A nanobody against an Acidobacteriota anti-sigma factor antagonist

An arginine in a loop between two helical segments is the landmark of this site, a positive charge beside a run of leucines, isoleucines and alanines. The target is an anti-sigma factor antagonist, or possibly one domain of it, from an Acidobacteriota bacterium. Every structure and effect described here is predicted, and none rests on a binding measurement.

Target sequence: MGSQTMPLEITQRETNGIYLLALKGRLVLGQENGGLLAMTDNLLASGATRIVINLEQVNYVDSAGLGALIEIHRKTKAKGGGLKLCNLGPNLRRALEIARLLPIFETCPTETAAVASF

Starting nanobody: QVKLEESGGGLVQAGGSLRLSCAASGRTFSIYIMGWFRQTPGKERELVAAIFIPAGLAHYADSVKGRFTISRDNAKSTVYLQMNSLKPEDTAVYYCAALGGKLVWSYWGPGTQVTVSS

Here is the predicted structure of the unmutated complex.
Amino acid sequence: MGSQTMPLEITQRETNGIYLLALKGRLVLGQENGGLLAMTDNLLASGATRIVINLEQVNYVDSAGLGALIEIHRKTKAKGGGLKLCNLGPNLRRALEIARLLPIFETCPTETAAVASF
Amino acid sequence: QVKLEESGGGLVQAGGSLRLSCAASGRTFSIYIMGWFRQTPGKERELVAAIFIPAGLAHYADSVKGRFTISRDNAKSTVYLQMNSLKPEDTAVYYCAALGGKLVWSYWGPGTQVTVSS
């Protein structure tokens, strides 16, 4: 994990009280999972309760990154909202299915579907 | 790299309680998700509960919600499963597991038998 690793890029948008976070890069232990958690904690502190995380441009997730998603899921549910994941790549979806962890999450095929399902 | 050992299983009457322990040793600082699975003869292992090490957040199978609690003692590198209001259908071999780097449950204990009699 050298200094040449690109950081996780997070682009935030909002529509109708739903916050959409598009992630690009690796969701792993470090500033990556910490930055995501810090951003979502700030959103929740400001009153946000409904978050969509778009994983289309995420090429790798480690267990700390998955843990960040689980924490966001719990925190949004605790505030009466929820977390939805969209654009799961086939490798990540398969890994979560085999691990029996996919049912923890609400997943949608697209950002539009995730927004519509709130 | 990581070794897991369960203890606390045994025979208990319906309505009773048991507390399972899972001692983790080795390179445990890299483990962010641990869980308890159970297996009855002729069925696949099912995830019973998972705990998210940094924050201690937990997820449960619907069949055990409100009766089972997963928790962690960071000082001892130990994860617990408190099982209350036990039913005969909770009879199974219970396995402690830890999620590895490619989101695979790579580390498993040998299992501990829980038998709930009427």
């Amino acid at each position: 994990m050298g200094s040449q690793t690109m950081p996780l890029e997070i682009t935030q948008r909002e529509t109708n009280g739903i916050y959409l976070l598009a992630l690009k890069g690796r969701l792993v232990l470090g500033q990556e999972n910490g930055g995501l958690l810090a951003m979502t904690d700030n959103l929740l502190a400001s009153g946000a309760t409904r978050i969509v995380i778009n994983l289309e441009q995420v090429n790798y997730v480690d267990s700390a990154g998955l843990g960040a998603l689980i924490e966001i899921h719990r925190k949004t549910k605790a505030k009466g909202g929820g977390l939805k994941l969209c654009n799961l790549g086939p490798n990540l979806r398969r890994a979560l299915e085999i691990a029996r962890l996919l049912p923890i999450f609400e997943t949608c095929p697209t950002e539009t579907a995730a927004v519509a399902s709130f | 790299q990581v070794k897991l050992e369960e203890s606390g299983g045994g025979l208990v009457q319906a309505g009773g309680s048991l507390r399972l322990s899972c001692a983790a040793s080795g390179r445990t600082f890299s483990i962010y998700i641990m869980g308890w699975f159970r297996q009855t003869p002729g069925k696949e292992r099912e995830l019973v509960a998972a705990i998210f090490i940094p924050a201690g957040l937990a997820h449960y199978a619907d069949s055990v919600k409100g009766r089972f609690t997963i928790s962690r003692d960071n000082a001892k590198s130990t994860v617990y499963l408190q099982m209350n209001s036990l039913k005969p259908e909770d009879t199974a071999v219970y396995y402690c597991a830890a999620l590895g780097g490619k989101l695979v449950w790579s580390y498993w204990g040998p299992g501990t038998q829980v038998t709930v009699s009427s």

Residues are numbered sequentially along each chain, without an antibody numbering scheme. The arginine is target Arg100. It forms a salt bridge with Glu44 of the nanobody framework and lies against the nanobody's Leu47, while the three binding loops, CDR1 to CDR3, meet the neighboring surface. Each variant is compared with the parent sequence, the best design up to that point.

The variant L99R/G101H alters CDR3, where Leu99 touches target Leu101 and the backbone of Gly101 hydrogen-bonds to target Tyr60. It ranks far worse, and no reliable binding geometry emerges. A charge beside a leucine or a ring in place of a glycine could be responsible.

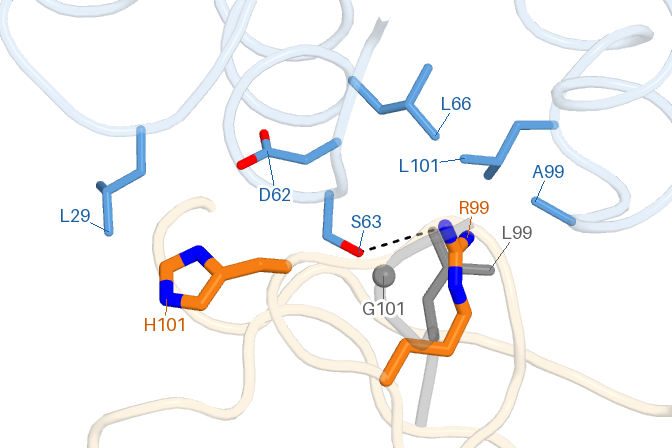
L99R/G101H near target Asp62, Ser63, Leu66 and Leu101, with old side chains in gray, new ones in orange and target residues in blue. Each close-up shows one of several predicted models, with close polar atoms joined by dashes; only those that persist from model to model count as bonds in the text.

K102E reverses the charge of a CDR3 lysine that has no consistent contact with the target. Predicted binding is essentially unchanged, and the parent is kept. The glutamate only grazes target Tyr60, so the position probably faces mostly solvent.

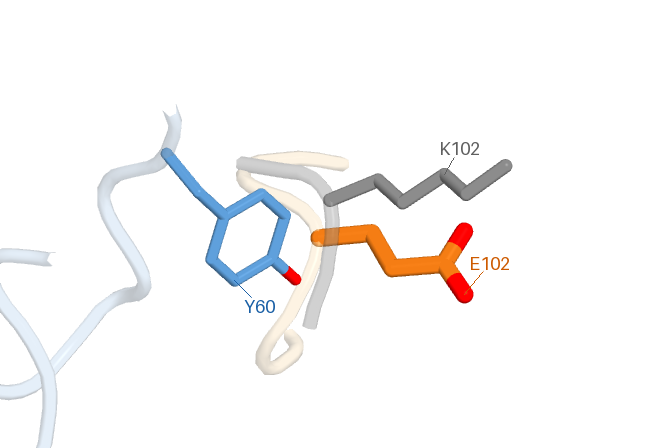
K102E beside target Tyr60.

In Y32F/H59K, CDR1 loses the hydroxyl of a tyrosine resting against target Leu29 and Ala64, and CDR2 loses a histidine that touches target Ile104. The modelled interface deteriorates. Phe32 keeps both neighbors and adds target Ser63, while Lys59 still reaches Ile104. The contacts do not explain the decline.

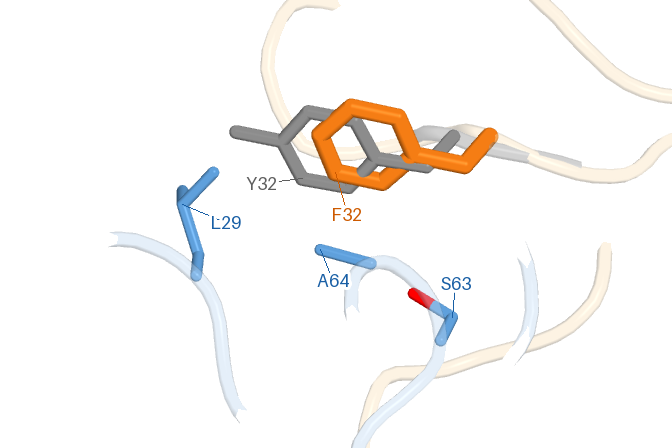
Y32F with target Leu29, Ser63 and Ala64.

I33L/F52L replaces a CDR1 isoleucine in contact with target Leu66 and a CDR2 phenylalanine that just brushes target Gly67. The calculation strongly disfavors the pair and cannot place the nanobody with confidence. Both positions remain hydrophobic, which suggests that shape matters at one or both.

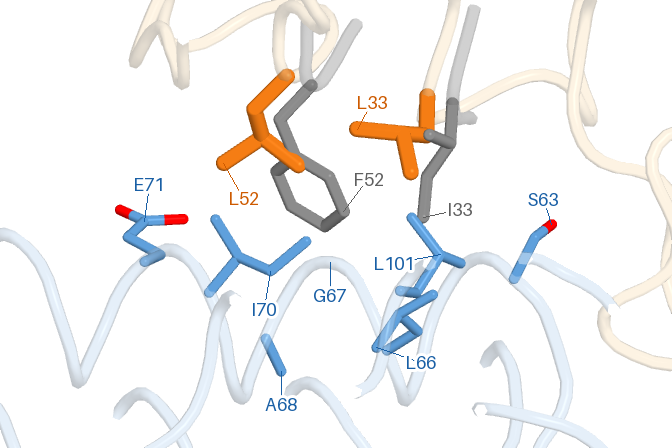
I33L/F52L near target Leu66, Gly67, Ile70 and Glu71.

F52V/L103T shrinks the same phenylalanine along with Leu103 of CDR3, which covers target Val61, Asp62, Ser63 and Leu66. Predicted affinity falls. Val52 meets target Gly67 and Ile70, but Thr103 trades the leucine's contacts for target Leu96. A short, polar side chain may fill this largely hydrophobic pocket poorly, although the valine could share the blame.

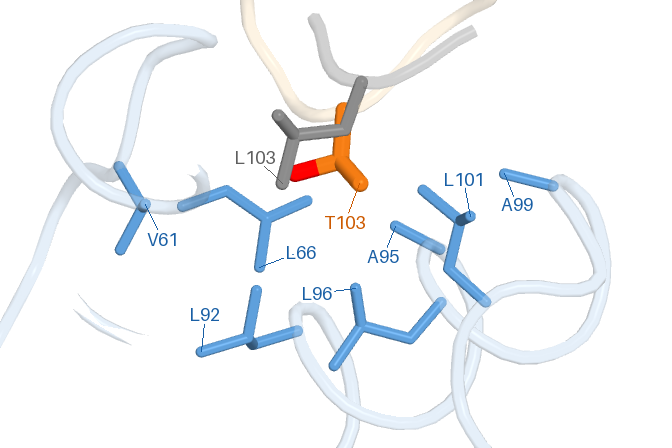
L103T among target Val61, Leu66, Ala95 and Leu96.

L99I/W105I changes the two CDR3 residues that touch target Leu101. Trp105 also lies against target Ala99 and hydrogen-bonds to its backbone. The variant ranks far worse, with no dependable model of the complex. Isoleucine has neither the breadth of an indole nor its hydrogen-bond donor, a plausible cost that cannot be separated from the effect of L99I.

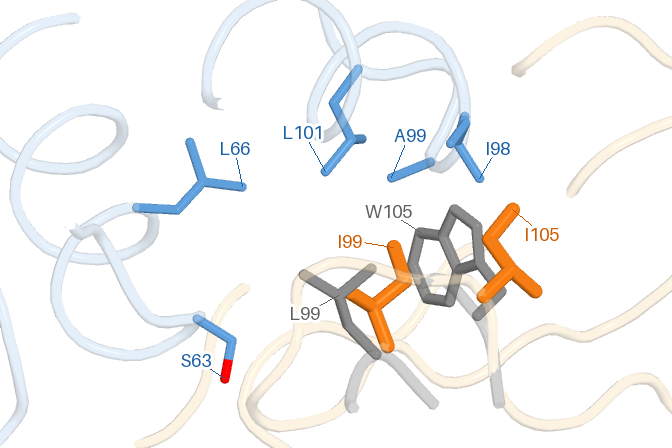
L99I/W105I near target Leu66, Ala99 and Leu101.

L57F enlarges a CDR2 leucine that sits against target Glu71 and Arg74. The modelled interface improves greatly, and this variant becomes the parent sequence. Phe57 keeps Arg74, leaves Glu71 and gains target Ile70, His73 and Ile104. The broad ring probably suits this spot because it can cover two isoleucines while offering a flat surface to the histidine and arginine. Here the gain belongs to a single substitution.

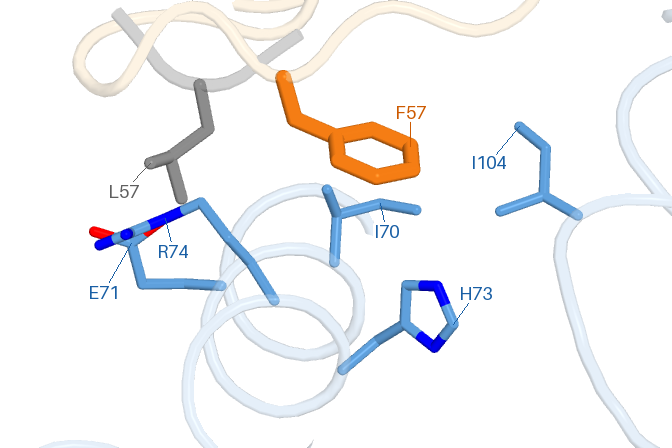
L57F with target Ile70, Glu71, His73, Arg74 and Ile104.

G101E/L103I acts on CDR3. In the new parent, Gly101 only skims the target from Tyr60 to Ser63, and Leu103 still covers Val61, Asp62, Ser63 and Leu66. Predicted affinity rises, and both substitutions are carried forward. The backbone of Glu101 hydrogen-bonds to target Ser63, as does that of the nanobody's Gly100, while Ile103 exchanges Ser63 for target Ala95. Nanobody Tyr32 loses its contact with Ser63, nanobody Leu99 loses target Leu101, and the new carboxylate lies near the like charge of target Asp62. A better-seated loop seems to outweigh these costs, though neither substitution can be credited alone.

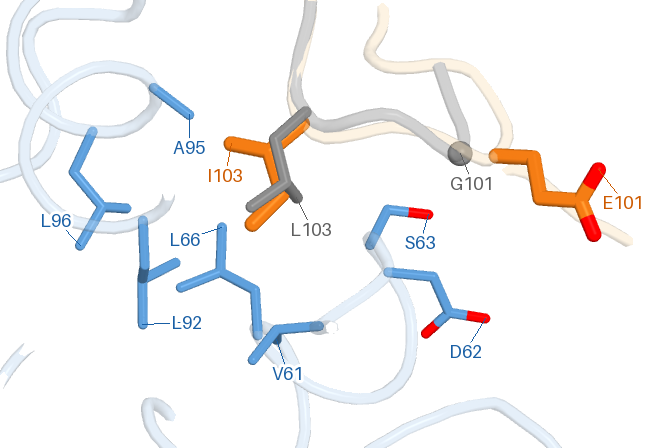
G101E/L103I with target Val61, Asp62, Ser63, Leu66 and Ala95.

Y32N/I103T puts small polar residues in place of Tyr32, now touching target Ala64, and Ile103, which meets target Val61, Asp62, Leu66 and Ala95. Predicted binding is sharply reduced. Asn32 has no steady partner and Thr103 keeps only Asp62 and Leu66, although nanobody Leu99 regains target Leu101. As in the earlier threonine variant, an underfilled pocket is a likely contributor.

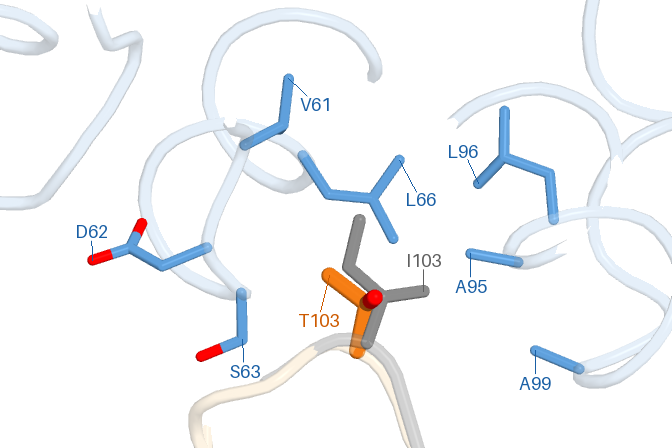
I103T among target Val61, Asp62, Leu66 and Ala95.

K102E is applied to the present parent, in which the lysine lightly brushes target Tyr60 and Ser63. The ranking hardly moves, and the lysine stays. Glutamate makes the same faint contacts, again suggesting that charge matters little here.

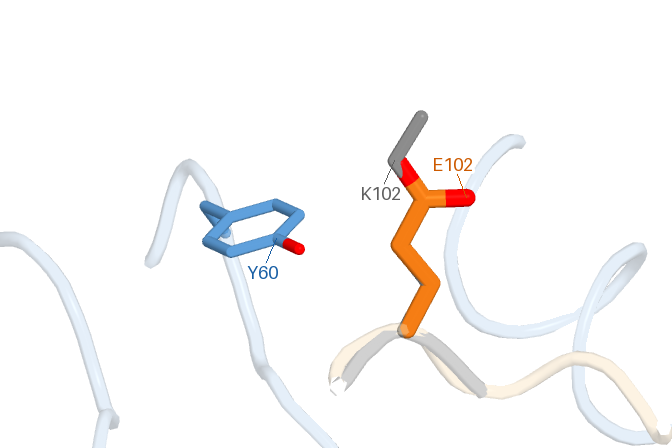
K102E near target Tyr60.

H59I/W105Y replaces the histidine beside target Ile104 and the tryptophan lying over target Ala99 and Leu101. This variant is disfavored by the calculation. Ile59 still touches Ile104, and Tyr105 preserves both the contact and the hydrogen bond with Ala99. However, the smaller ring no longer reaches Leu101, and the framework salt bridge to target Arg100 disappears. Either loss could matter, as could removal of the histidine.

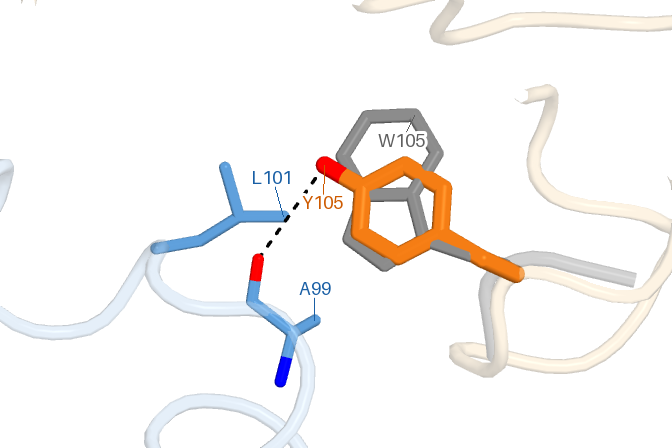
W105Y with target Ala99 and Leu101.

H59Y/L99E changes the same histidine, next to target Ile104, together with Leu99, which now touches target Ser63. The variant ranks much worse, and its placement on the target is uncertain. The tyrosine may be too large, or the glutamate may bring another negative charge too close to target Asp62, but no trustworthy contacts are available to decide.

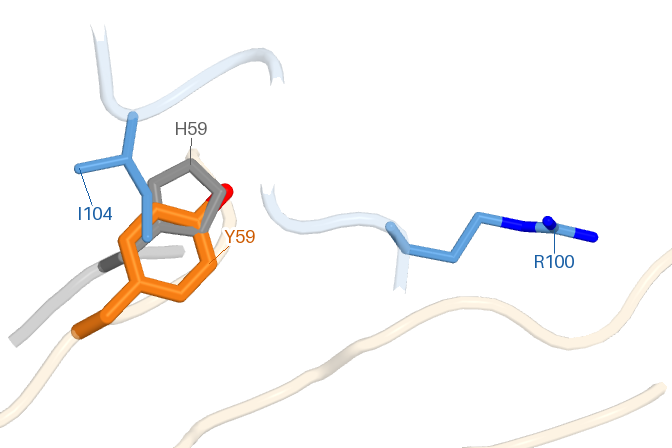
H59Y near target Arg100 and Ile104.

A55R/I103Y enlarges a CDR2 alanine touching target Arg74 and the isoleucine in the pocket around target Val61 and Leu66. Predicted affinity falls steeply, despite several new contacts. Arg55 forms a salt bridge with target Glu71, though close to the positive Lys75. Tyr103 hydrogen-bonds to the backbone of Val61 and extends to target Leu92 and Leu96. Meanwhile nanobody Tyr32 gains target Leu29 and Ser63, Phe52 gives up target Ile70 and Ile104 for Gly67, and Phe57 loses target His73. One or both bulky residues may be shifting the nanobody away from a good CDR2 fit.

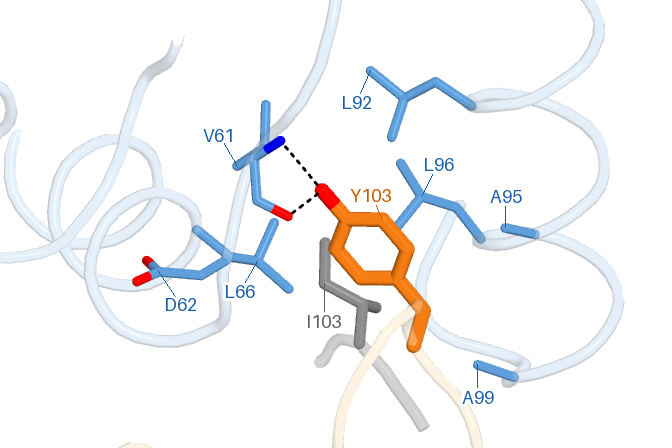
I103Y among target Val61, Leu66, Leu92, Ala95 and Leu96.

Y32S/A55I removes the ring that touches target Ala64 and extends the alanine beside target Arg74. The calculation favors this variant, which becomes the parent sequence. Ser32 makes no lasting contact, whereas Ile55 spans target Glu71 and Arg74, probably using the nonpolar stems of these charged side chains. Nanobody Phe52 gains target Gly67 and Glu71 while losing Ile104, and His59 adds target Pro103. Closer CDR2 packing is a plausible explanation, though the serine's share is unknown. The result also shows that position 32 need not be aromatic, which points toward the threonine as the cost in Y32N/I103T.

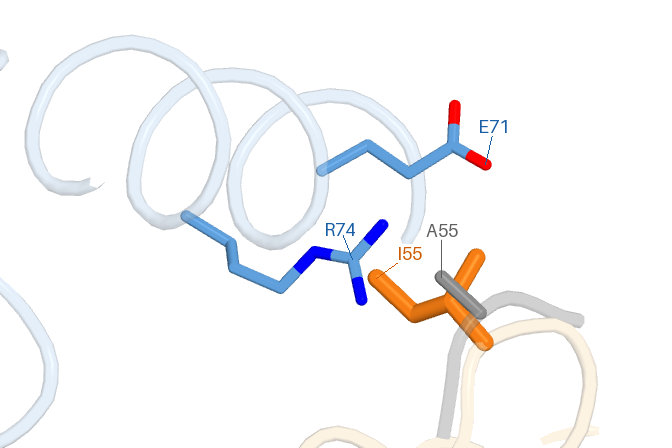
A55I with target Glu71 and Arg74.

H59I/I103F replaces the histidine now touching target Pro103 and Ile104, and the isoleucine surrounded by target Val61, Asp62, Leu66, Ala95 and Leu96. The variant is heavily disfavored, and no convincing complex forms. Together with the tyrosine variant, this suggests that an aromatic ring is too bulky for the pocket, although H59I may contribute as well.

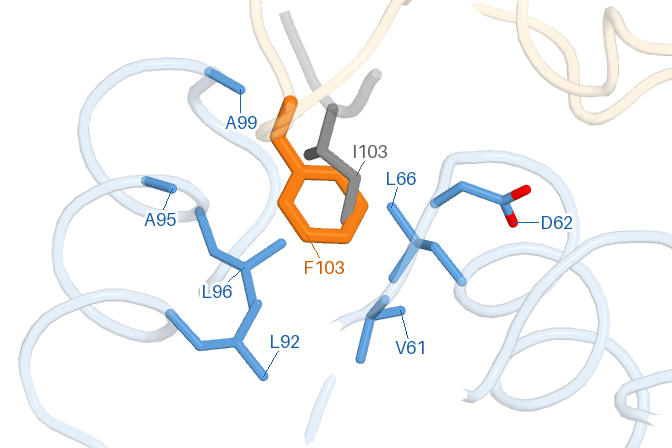
I103F near target Val61, Leu66, Leu92, Ala95 and Leu96.

F52Y/I55M modifies two CDR2 residues along one target helix, Phe52 against Gly67, Ile70 and Glu71, and Ile55 against Glu71 and Arg74. Predicted binding stays about the same, so the parent is retained. Both new residues keep these contacts, with Tyr52 adding a hydrogen bond to Glu71 and Met55 reaching target Lys75. Such exposed additions may earn little because water competes for the same groups.

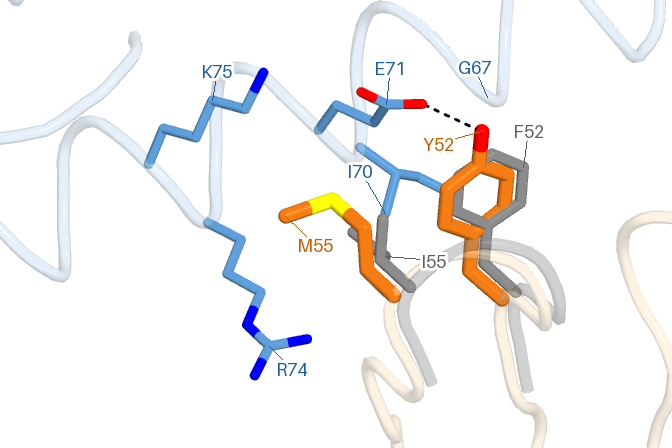
F52Y/I55M with target Gly67, Ile70, Glu71, Arg74 and Lys75.

H59R changes only the histidine that lies against target Pro103 and Ile104. The modelled interface deteriorates. Arg59 keeps Ile104 but loses Pro103, suggesting that the compact ring fits this edge better than a long, charged chain. It also makes the loss of histidine a credible contributor in the earlier paired variants.

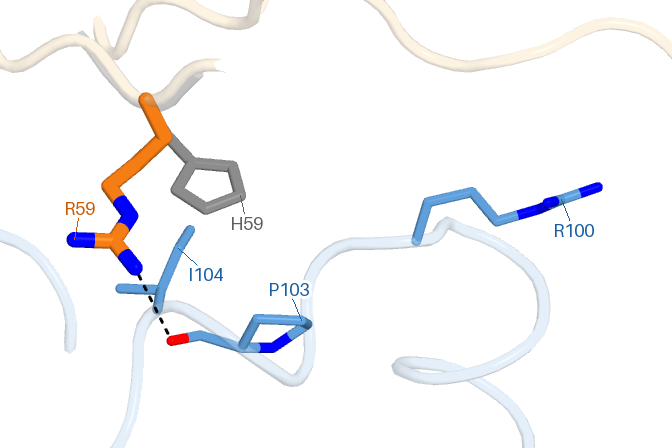
H59R with target Arg100, Pro103 and Ile104.

The best design overall carries Y32S/A55I/L57F/G101E/L103I. It ranks far better than the starting nanobody, and its interface is predicted with confidence.

Final nanobody: QVKLEESGGGLVQAGGSLRLSCAASGRTFSISIMGWFRQTPGKERELVAAIFIPIGFAHYADSVKGRFTISRDNAKSTVYLQMNSLKPEDTAVYYCAALGEKIVWSYWGPGTQVTVSS

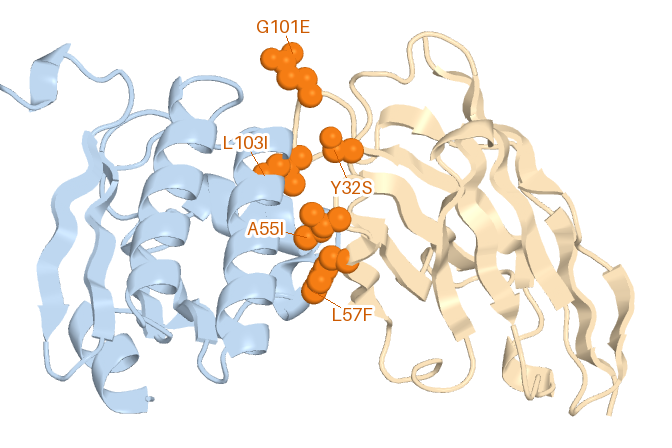
The final complex, with the target in pale blue, the nanobody in pale orange and side chains that differ from the start as orange spheres.

The predictions favor a binder that covers the target helix from Gly67 to Arg74 with nonpolar side chains. The clearest preference is for phenylalanine at nanobody position 57, bridging target Ile70, His73, Arg74 and Ile104. Beside it, the better designs have phenylalanine or tyrosine at 52, isoleucine or methionine at 55, and histidine at 59 against target Pro103 and Ile104.

In CDR3, the calculation favors a medium-sized aliphatic residue at 103, such as isoleucine, for the pocket lined by target Val61, Leu66, Ala95 and Leu96. The backbone at nanobody positions 100 and 101 hydrogen-bonds to target Ser63, and Trp105 covers target Ala99 and Leu101. Nanobody Ile33 retains its contact with target Leu66, and framework Glu44 and Leu47 hold target Arg100. Position 102 accepts either charge, and position 32 can do without a direct contact.

The predictions argue against threonine or an aromatic ring at 103, and against replacing the nanobody's His59, Leu99, Trp105 or Ile33, although among these only His59 is tested alone. Added salt bridges and hydrogen bonds do not by themselves ensure a higher predicted affinity, and they appear to be a poor trade when they disturb the hydrophobic fit.